Interviewer: The target is a zinc finger ZPR1-type domain-containing protein from Aeropyrum: MGYTLNEQLTDITICPRCSAPSAIYRYSISSERSNEGVYVRIVYSMKCDICGYSESMRGSMPLSVAYKLRHLFIPRVKIALEKTYLLAEKLEKRA

The starting minibinder is: SLFEELKKDPRKYLIVHHHFAVVYPQKPEKERPKLLPKMVEIAKTSKTAKEIKDRIEKFLKDNGVDMSGFDFEVEVNDQ

Modelled complex:
Amino acid sequence: MGYTLNEQLTDITICPRCSAPSAIYRYSISSERSNEGVYVRIVYSMKCDICGYSESMRGSMPLSVAYKLRHLFIPRVKIALEKTYLLAEKLEKRA
Amino acid sequence: SLFEELKKDPRKYLIVHHHFAVVYPQKPEKERPKLLPKMVEIAKTSKTAKEIKDRIEKFLKDNGVDMSGFDFEVEVNDQ
Repeated sequence: MGYTLNEQLTDITICPRCSAPSAIYRYSISSERSNEGVYVRIVYSMKCDICGYSESMRGSMPLSVAYKLRHLFIPRVKIALEKTYLLAEKLEKRA
Repeated sequence: SLFEELKKDPRKYLIVHHHFAVVYPQKPEKERPKLLPKMVEIAKTSKTAKEIKDRIEKFLKDNGVDMSGFDFEVEVNDQ
């Protein structure tokens, strides 16, 4: 797999239920190959250590769409996404 | 830009960003920015990720965006 995106972030955020700065969130973005092409997968989870509120989300989008929207990602993810996209493009042209 | 206001809350930012990705291939370049202000407003006026998802998806459907095949799931424990 020559075009692997794998970035993670863990930080503290404000809990939407109790408003305390006590919710720990984890965010990950990765690439995966399917029959229909390369997709970017996003996973996010959060849990408040005070009130127990939790939420999670997951989703995917085509790599080409993620690349066109790359400026909306944080800089570290933007750079990794650019590298992943360019490598995927090279591999497609060799095939 | 409108996304800059959302960066203070990464979870809201991610939801709007992901839903904008379904708009991107379905609308011409001039039409894409017309939907974004309301999507941002919905995120700013909602509390939970599920509320944001449900309201944004209703708004997009009401504006002719085909949501079939869109892959985004939210799970909330709001006890």

Designer: Every structure and binding effect here is a computational prediction, not a measurement.

Interviewer: Binder Arg11 lies against target Pro16, Tyr44 and Met46 and forms a salt bridge with Glu55. Leu14 touches target Tyr27 and Tyr44, and Glu75 makes a backbone hydrogen bond with target Ser56. Do Arg11Ile, Leu14Gln and Glu75Arg together gain affinity?

Designer: No, predicted affinity falls sharply, with no reliable pose. Isoleucine cannot form that salt bridge, which may contribute. The starting design stays.

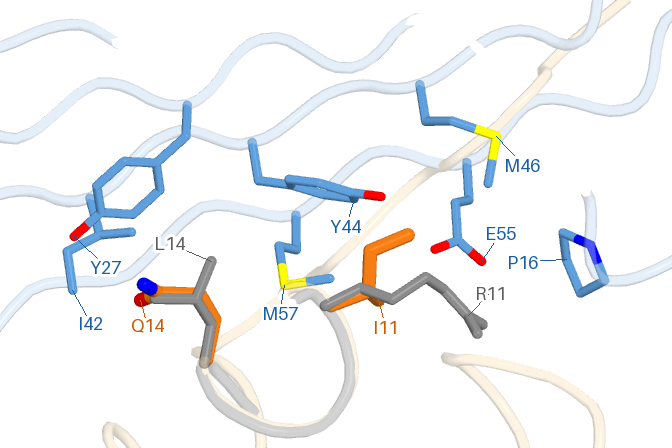
Arg11Ile and Leu14Gln overlaid on the earlier pose near target Tyr44 and Glu55, with old side chains gray, new ones orange and target residues blue. In every panel, a dashed line is a polar contact in that particular model; the text follows the consensus of the predictions, so the two can differ.

Interviewer: Tell me whether Leu14Gln, Val22Ala and Val76Glu leave binding better or worse. Helical Val22 has no steady contact, and Val76, on the strand, touches target Tyr53.

Designer: Much better, by prediction. Gln14 hydrogen-bonds to target Tyr44, plausibly satisfying its hydroxyl. Ala22 makes no steady contact, and Glu76 keeps target Tyr53 despite the like-charged Glu55 nearby. No mutation can take sole credit, but all three carry forward.

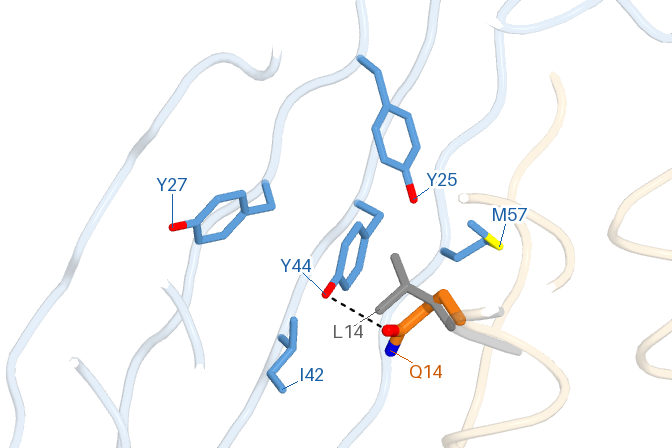
Leu14Gln near target Tyr27, Tyr44 and Met57.

Interviewer: Should I worry that Leu2Pro, Pro33Glu and Asp71Pro might wreck binding? Only Asp71, in a loop, has a steady contact, a backbone bond with target Ser60.

Designer: No, they should enhance it greatly, and this becomes the best design so far. Pro71 keeps that bond and rests against target Ser60, while Pro2 and Glu33 stay off the interface. Proline may stiffen the loop in a useful shape.

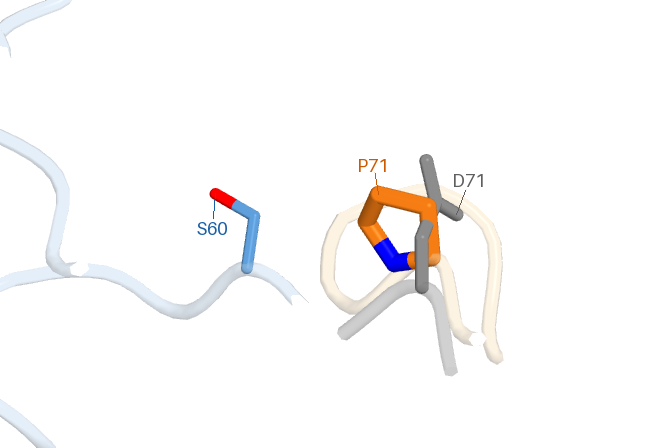
Asp71Pro beside target Ser60.

Interviewer: Is the Gly69Ala, Glu73Ala, Glu75Asp mutant predicted to bind better? Loop residue Gly69 grazes target Tyr39 and Ser60 through Pro62, while Glu73 and Glu75 pair their backbones with target Arg58 and Ser56.

Designer: No, predicted far worse, without a dependable pose. The loop may need glycine's flexibility, and alanine and aspartate are relatively poor strand formers.

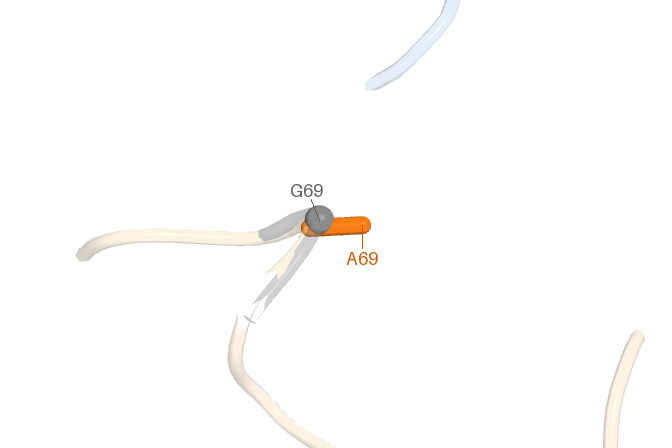
Gly69Ala overlaid on the earlier pose, with no target residue close enough to draw.

Interviewer: What's the likely effect of Gln14Ile, His17Leu and Pro71Asp? Gln14 now touches target Met57, His17 meets target Leu72 and Phe73, and Pro71 holds target Ser60.

Designer: Likely a loss in binding. Ile14 reaches target Tyr27 and Tyr44, Leu17 keeps histidine's partners, and Asp71 hydrogen-bonds to target Ser60. But binder Phe70 leaves target Met61, Pro62 and Val65, perhaps because proline was positioning it.

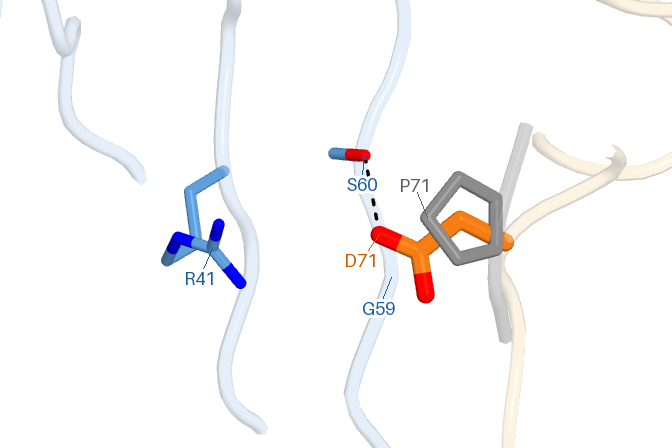
Pro71Asp near target Arg41, Gly59 and Ser60.

Interviewer: How do Ala21Leu, Pro71Ala and Glu73Arg alter the interaction? Helical Ala21 sits against target Met61, and the others bond to the backbones of target Ser60 and Arg58.

Designer: The predicted interaction is greatly diminished, and the pose shifts. Leu21 adds target Phe73, but the strand pairing slips, with Ala71 bonding to target Arg58 and Arg73 to target Ser56. Binder Arg11 loses its salt bridge. Extra bulk at 21 or charge repulsion at 73 could be responsible.

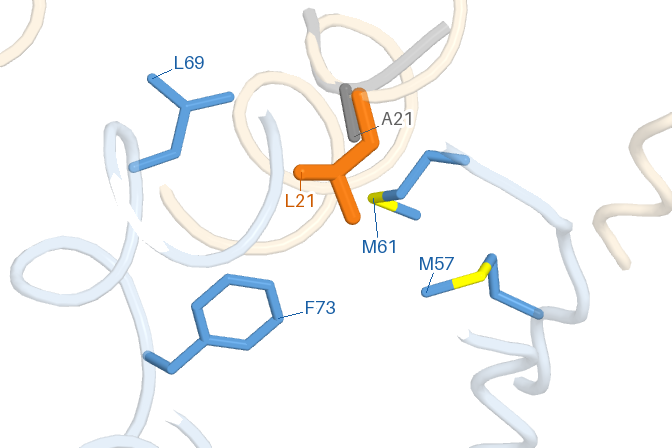
Ala21Leu near target Met61 and Phe73, with the old binder overlaid on the new pose.

Interviewer: Do Arg11Lys, His18Ser and Gly69Leu raise affinity? Arg11 pairs with target Glu55, His18 lies on target Gly59 and Ser60, and Gly69 only brushes the target.

Designer: No, predicted affinity drops steeply, and no clear pose emerges. Lysine keeps the charge but lacks arginine's flat tip, serine may leave a gap, and the loop again loses its glycine.

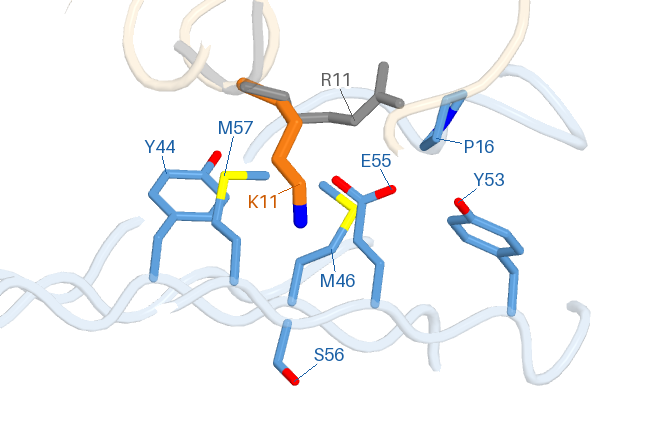
Arg11Lys overlaid on the earlier pose near target Tyr44, Met46 and Glu55.

Interviewer: Is binding better or worse with Phe3Leu, Phe59Leu and Glu75Lys? Phe3 touches target Leu72, Phe59 has no steady contact, and Glu75 pairs with target Ser56.

Designer: Much worse in the prediction, with no trustworthy pose. Lysine may repel target Arg58, and the smaller leucines could loosen the binder's own packing.

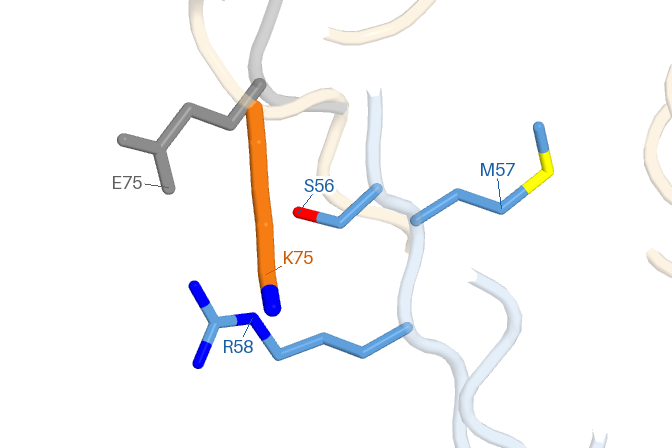
Glu75Lys overlaid on the earlier pose near target Ser56 and Arg58.

Interviewer: Should Phe72Met, Glu75Leu and Gln79Tyr worry me? Phe72 rests on target Met57, Glu75 on the same strand bonds to target Ser56, and Gln79 touches target Gly52.

Designer: Yes, binding is predicted to worsen greatly, and the pose is uncertain. Flexible methionine may support the strand less well than a rigid ring, though the mutations can't be separated.

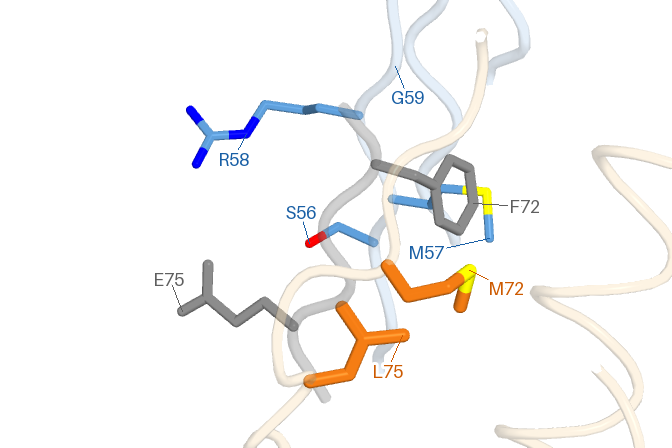
Glu75Leu and Phe72Met near target Ser56, Met57 and Arg58.

Interviewer: Is Phe3Ala, His17Tyr, Glu75Asp predicted to be the better binder? Phe3 and His17 both touch target Leu72, and Glu75 pairs with target Ser56.

Designer: No, predicted far worse. Tyr17 keeps target Leu72 and Phe73, and Asp75 keeps its backbone bond while adding a salt bridge to target Arg58. Ala3 loses its contact, and that missing hydrophobic cover may outweigh the gain.

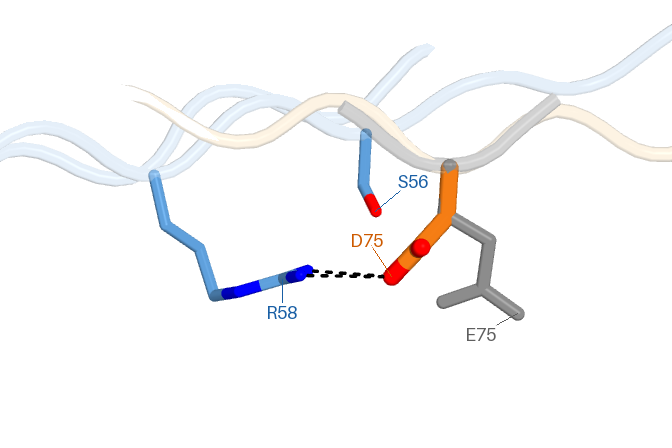
Glu75Asp beside target Ser56 and Arg58.

Interviewer: What's likely with His18Ser, Phe70Glu and Val74Gln? His18 covers target Gly59 and Ser60, Phe70 covers target Met61, Pro62 and Val65, and Val74 skims target Ser56 and Met57.

Designer: Likely a large loss, with no convincing pose. Glutamate would put a charge on a hydrophobic patch, and glutamine favors strands less than valine does.

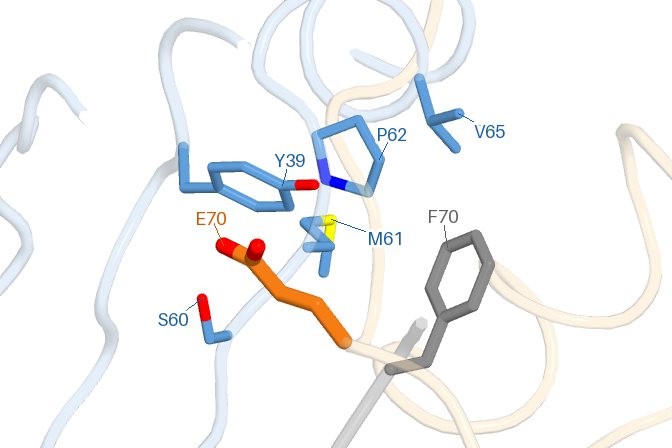
Phe70Glu overlaid on the earlier pose near target Met61, Pro62 and Val65.

Interviewer: How do Tyr13Val, Phe20Tyr and Tyr24Asp change the interaction? Along the binder's second helix, Tyr13 hydrogen-bonds to target Leu72's backbone, Phe20 touches target Leu69, and Tyr24 meets target Lys68 and Leu69.

Designer: The modelled interaction is diminished. Val13 loses the hydrogen bond, Tyr20 adds target Leu72, and Asp24 forms a salt bridge with target Lys68. That probably doesn't repay the loss of two aromatic rings.

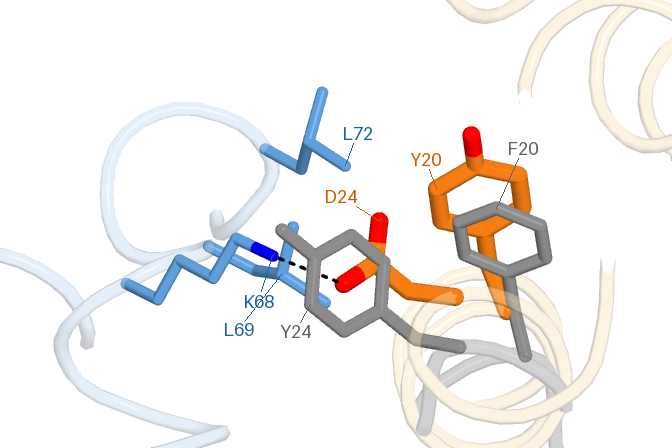
Tyr24Asp and Phe20Tyr near target Lys68, Leu69 and Leu72.

Interviewer: Do Glu4Asp, Gln14Leu and Glu76Asp gain affinity? Glu4 has no steady contact, Gln14 touches target Met57, and Glu76 sits near target Glu55.

Designer: No, predicted affinity is about unchanged, so they aren't kept. Leu14 meets target Ile42, Tyr44 and Met57, and Asp76 touches target Tyr53 and Glu55. This suggests glutamine isn't essential at 14.

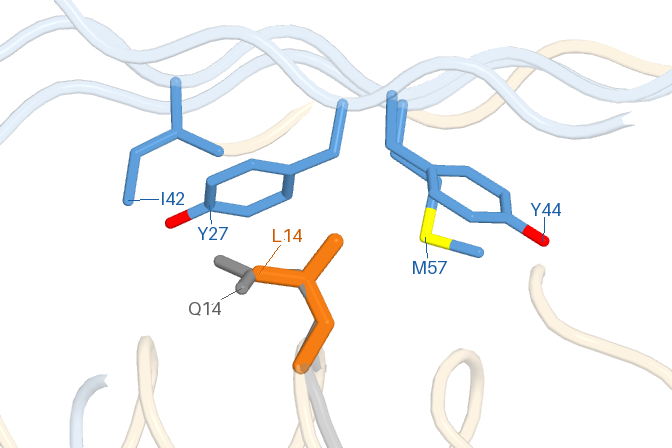
Gln14Leu near target Ile42, Tyr44 and Met57.

Interviewer: Better or worse with Ala21Phe, Phe70Tyr and Glu75Trp? Ala21 and Phe70 both touch target Met61, and Glu75 bonds to target Ser56.

Designer: Predicted far worse, with no settled pose. All three add bulk, and as with leucine earlier, position 21 may lack room.

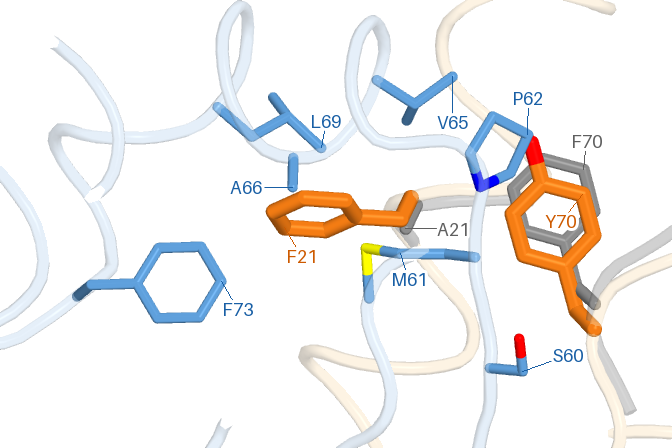
Ala21Phe and Phe70Tyr overlaid on the earlier pose near target Met61, Val65 and Leu69.

Interviewer: Might Gln14Ile, Phe20Leu and Phe70Tyr wreck binding? The old residues touch target Met57, Leu69 and the Met61 patch, respectively.

Designer: No, they seem to leave predicted binding alone, and the best design so far stands. Ile14 touches target Tyr27, Tyr44 and Met57, Leu20 only grazes target Leu69 and Leu72, and Tyr70 keeps phenylalanine's contacts. So the previous loss more likely came from Ala21Phe or Glu75Trp.

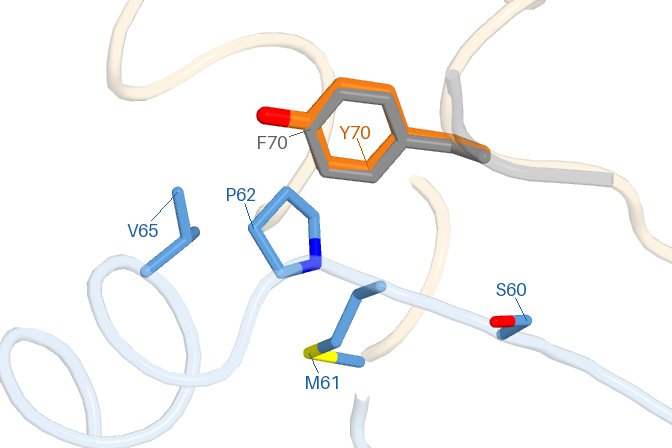
Phe70Tyr near target Met61, Pro62 and Val65.

Interviewer: Is Ile15Lys, Glu73Val, Glu75Val predicted to bind better? Helical Ile15 lies on target Met57, and the glutamates pair with target Arg58 and Ser56.

Designer: No, predicted much worse, lacking a credible pose. Valine suits strands, so I suspect the charge placed against target Met57 or the acids lost near target Arg58.

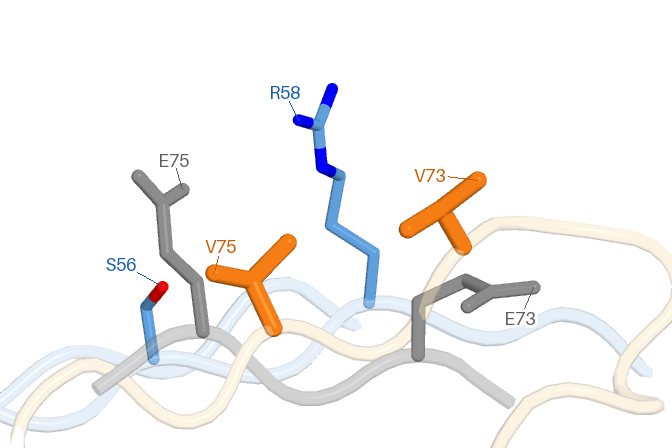
Glu75Val and Glu73Val beside target Ser56 and Arg58.

Interviewer: What's the likely effect of Pro10Ala, Phe72Met and Glu73Tyr? Pro10 brushes target Tyr25 and Tyr44, Phe72 touches target Met57, and Glu73 bonds to target Arg58.

Designer: Likely a large loss, with the pose unresolved. Phe72Met and removal of Glu73 both recur from earlier losses, which makes the strand the likelier cause.

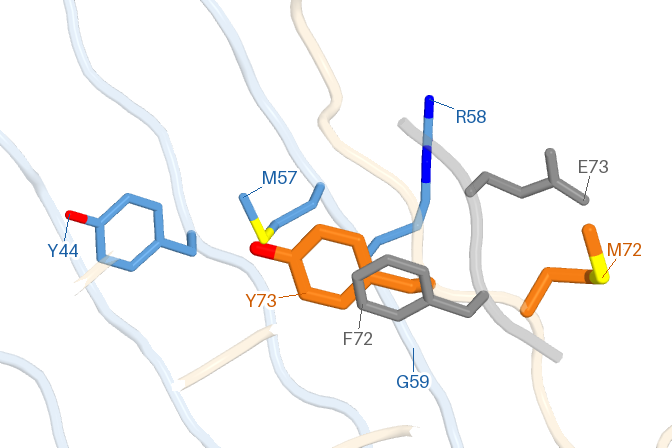
Glu73Tyr and Phe72Met overlaid on the earlier pose near target Met57 and Arg58.

Interviewer: How do Ala49Val, Val74Leu and Glu76Gln alter the interaction? Ala49 and Val74 lightly touch target Met57, and Glu76 neighbors target Glu55.

Designer: The predicted interaction is greatly diminished, with no firm pose. Removing a like charge ought to help, so the contacts don't explain this. The larger side chains may crowd the binder's core.

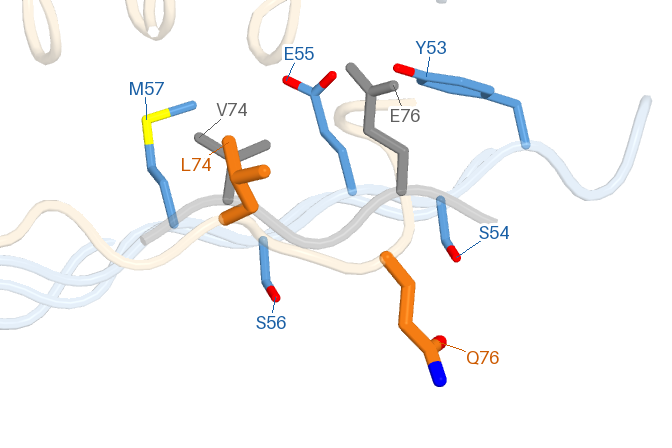
Glu76Gln and Val74Leu overlaid on the earlier pose near target Glu55 and Met57.

Interviewer: Which design is best overall?

Designer: The third mutant, carrying Leu2Pro, Leu14Gln, Val22Ala, Pro33Glu, Asp71Pro and Val76Glu, has a confident modelled interface and is predicted to bind far better than the start: SPFEELKKDPRKYQIVHHHFAAVYPQKPEKEREKLLPKMVEIAKTSKTAKEIKDRIEKFLKDNGVDMSGFPFEVEENDQ

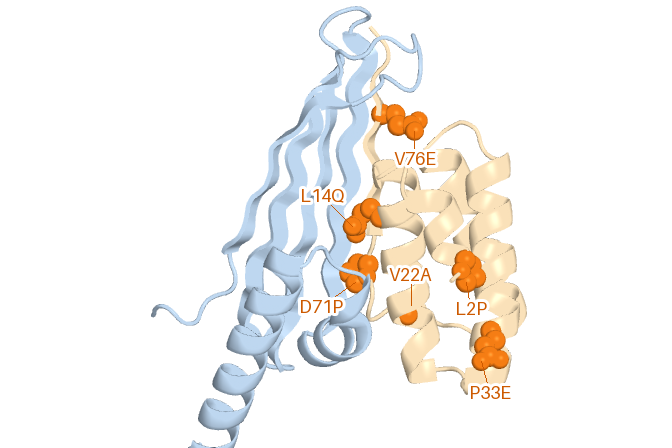
The final complex, with the target pale blue, the binder pale orange and side chains that differ from the start as orange spheres.

Interviewer: What does this target want from a binder?

Designer: The predictions favor backbone pairing of binder Pro71, Glu73, Glu75 and Asn77 with target Ser60, Arg58, Ser56 and Ser54. Binder Arg11 and Asp78 add salt bridges to target Glu55 and Arg17. Hydrophobic Ile15 and Phe72 cover target Met57, an aromatic ring at 70 covers target Met61, Pro62 and Val65, and His18 lies over target Gly59 and Ser60. Binder Phe3, Tyr13, His17, Phe20 and Tyr24 line the target's Lys68 to Phe73 stretch. Position 14 appears to accept glutamine, leucine or isoleucine.

Since mutations always come in groups, the cautions are inferences. The predictions favor keeping Gly69 and Ala21 small and retaining Pro71, Glu73 and Glu75, and they disfavor charges on hydrophobic patches or trading aromatic packing for a salt bridge.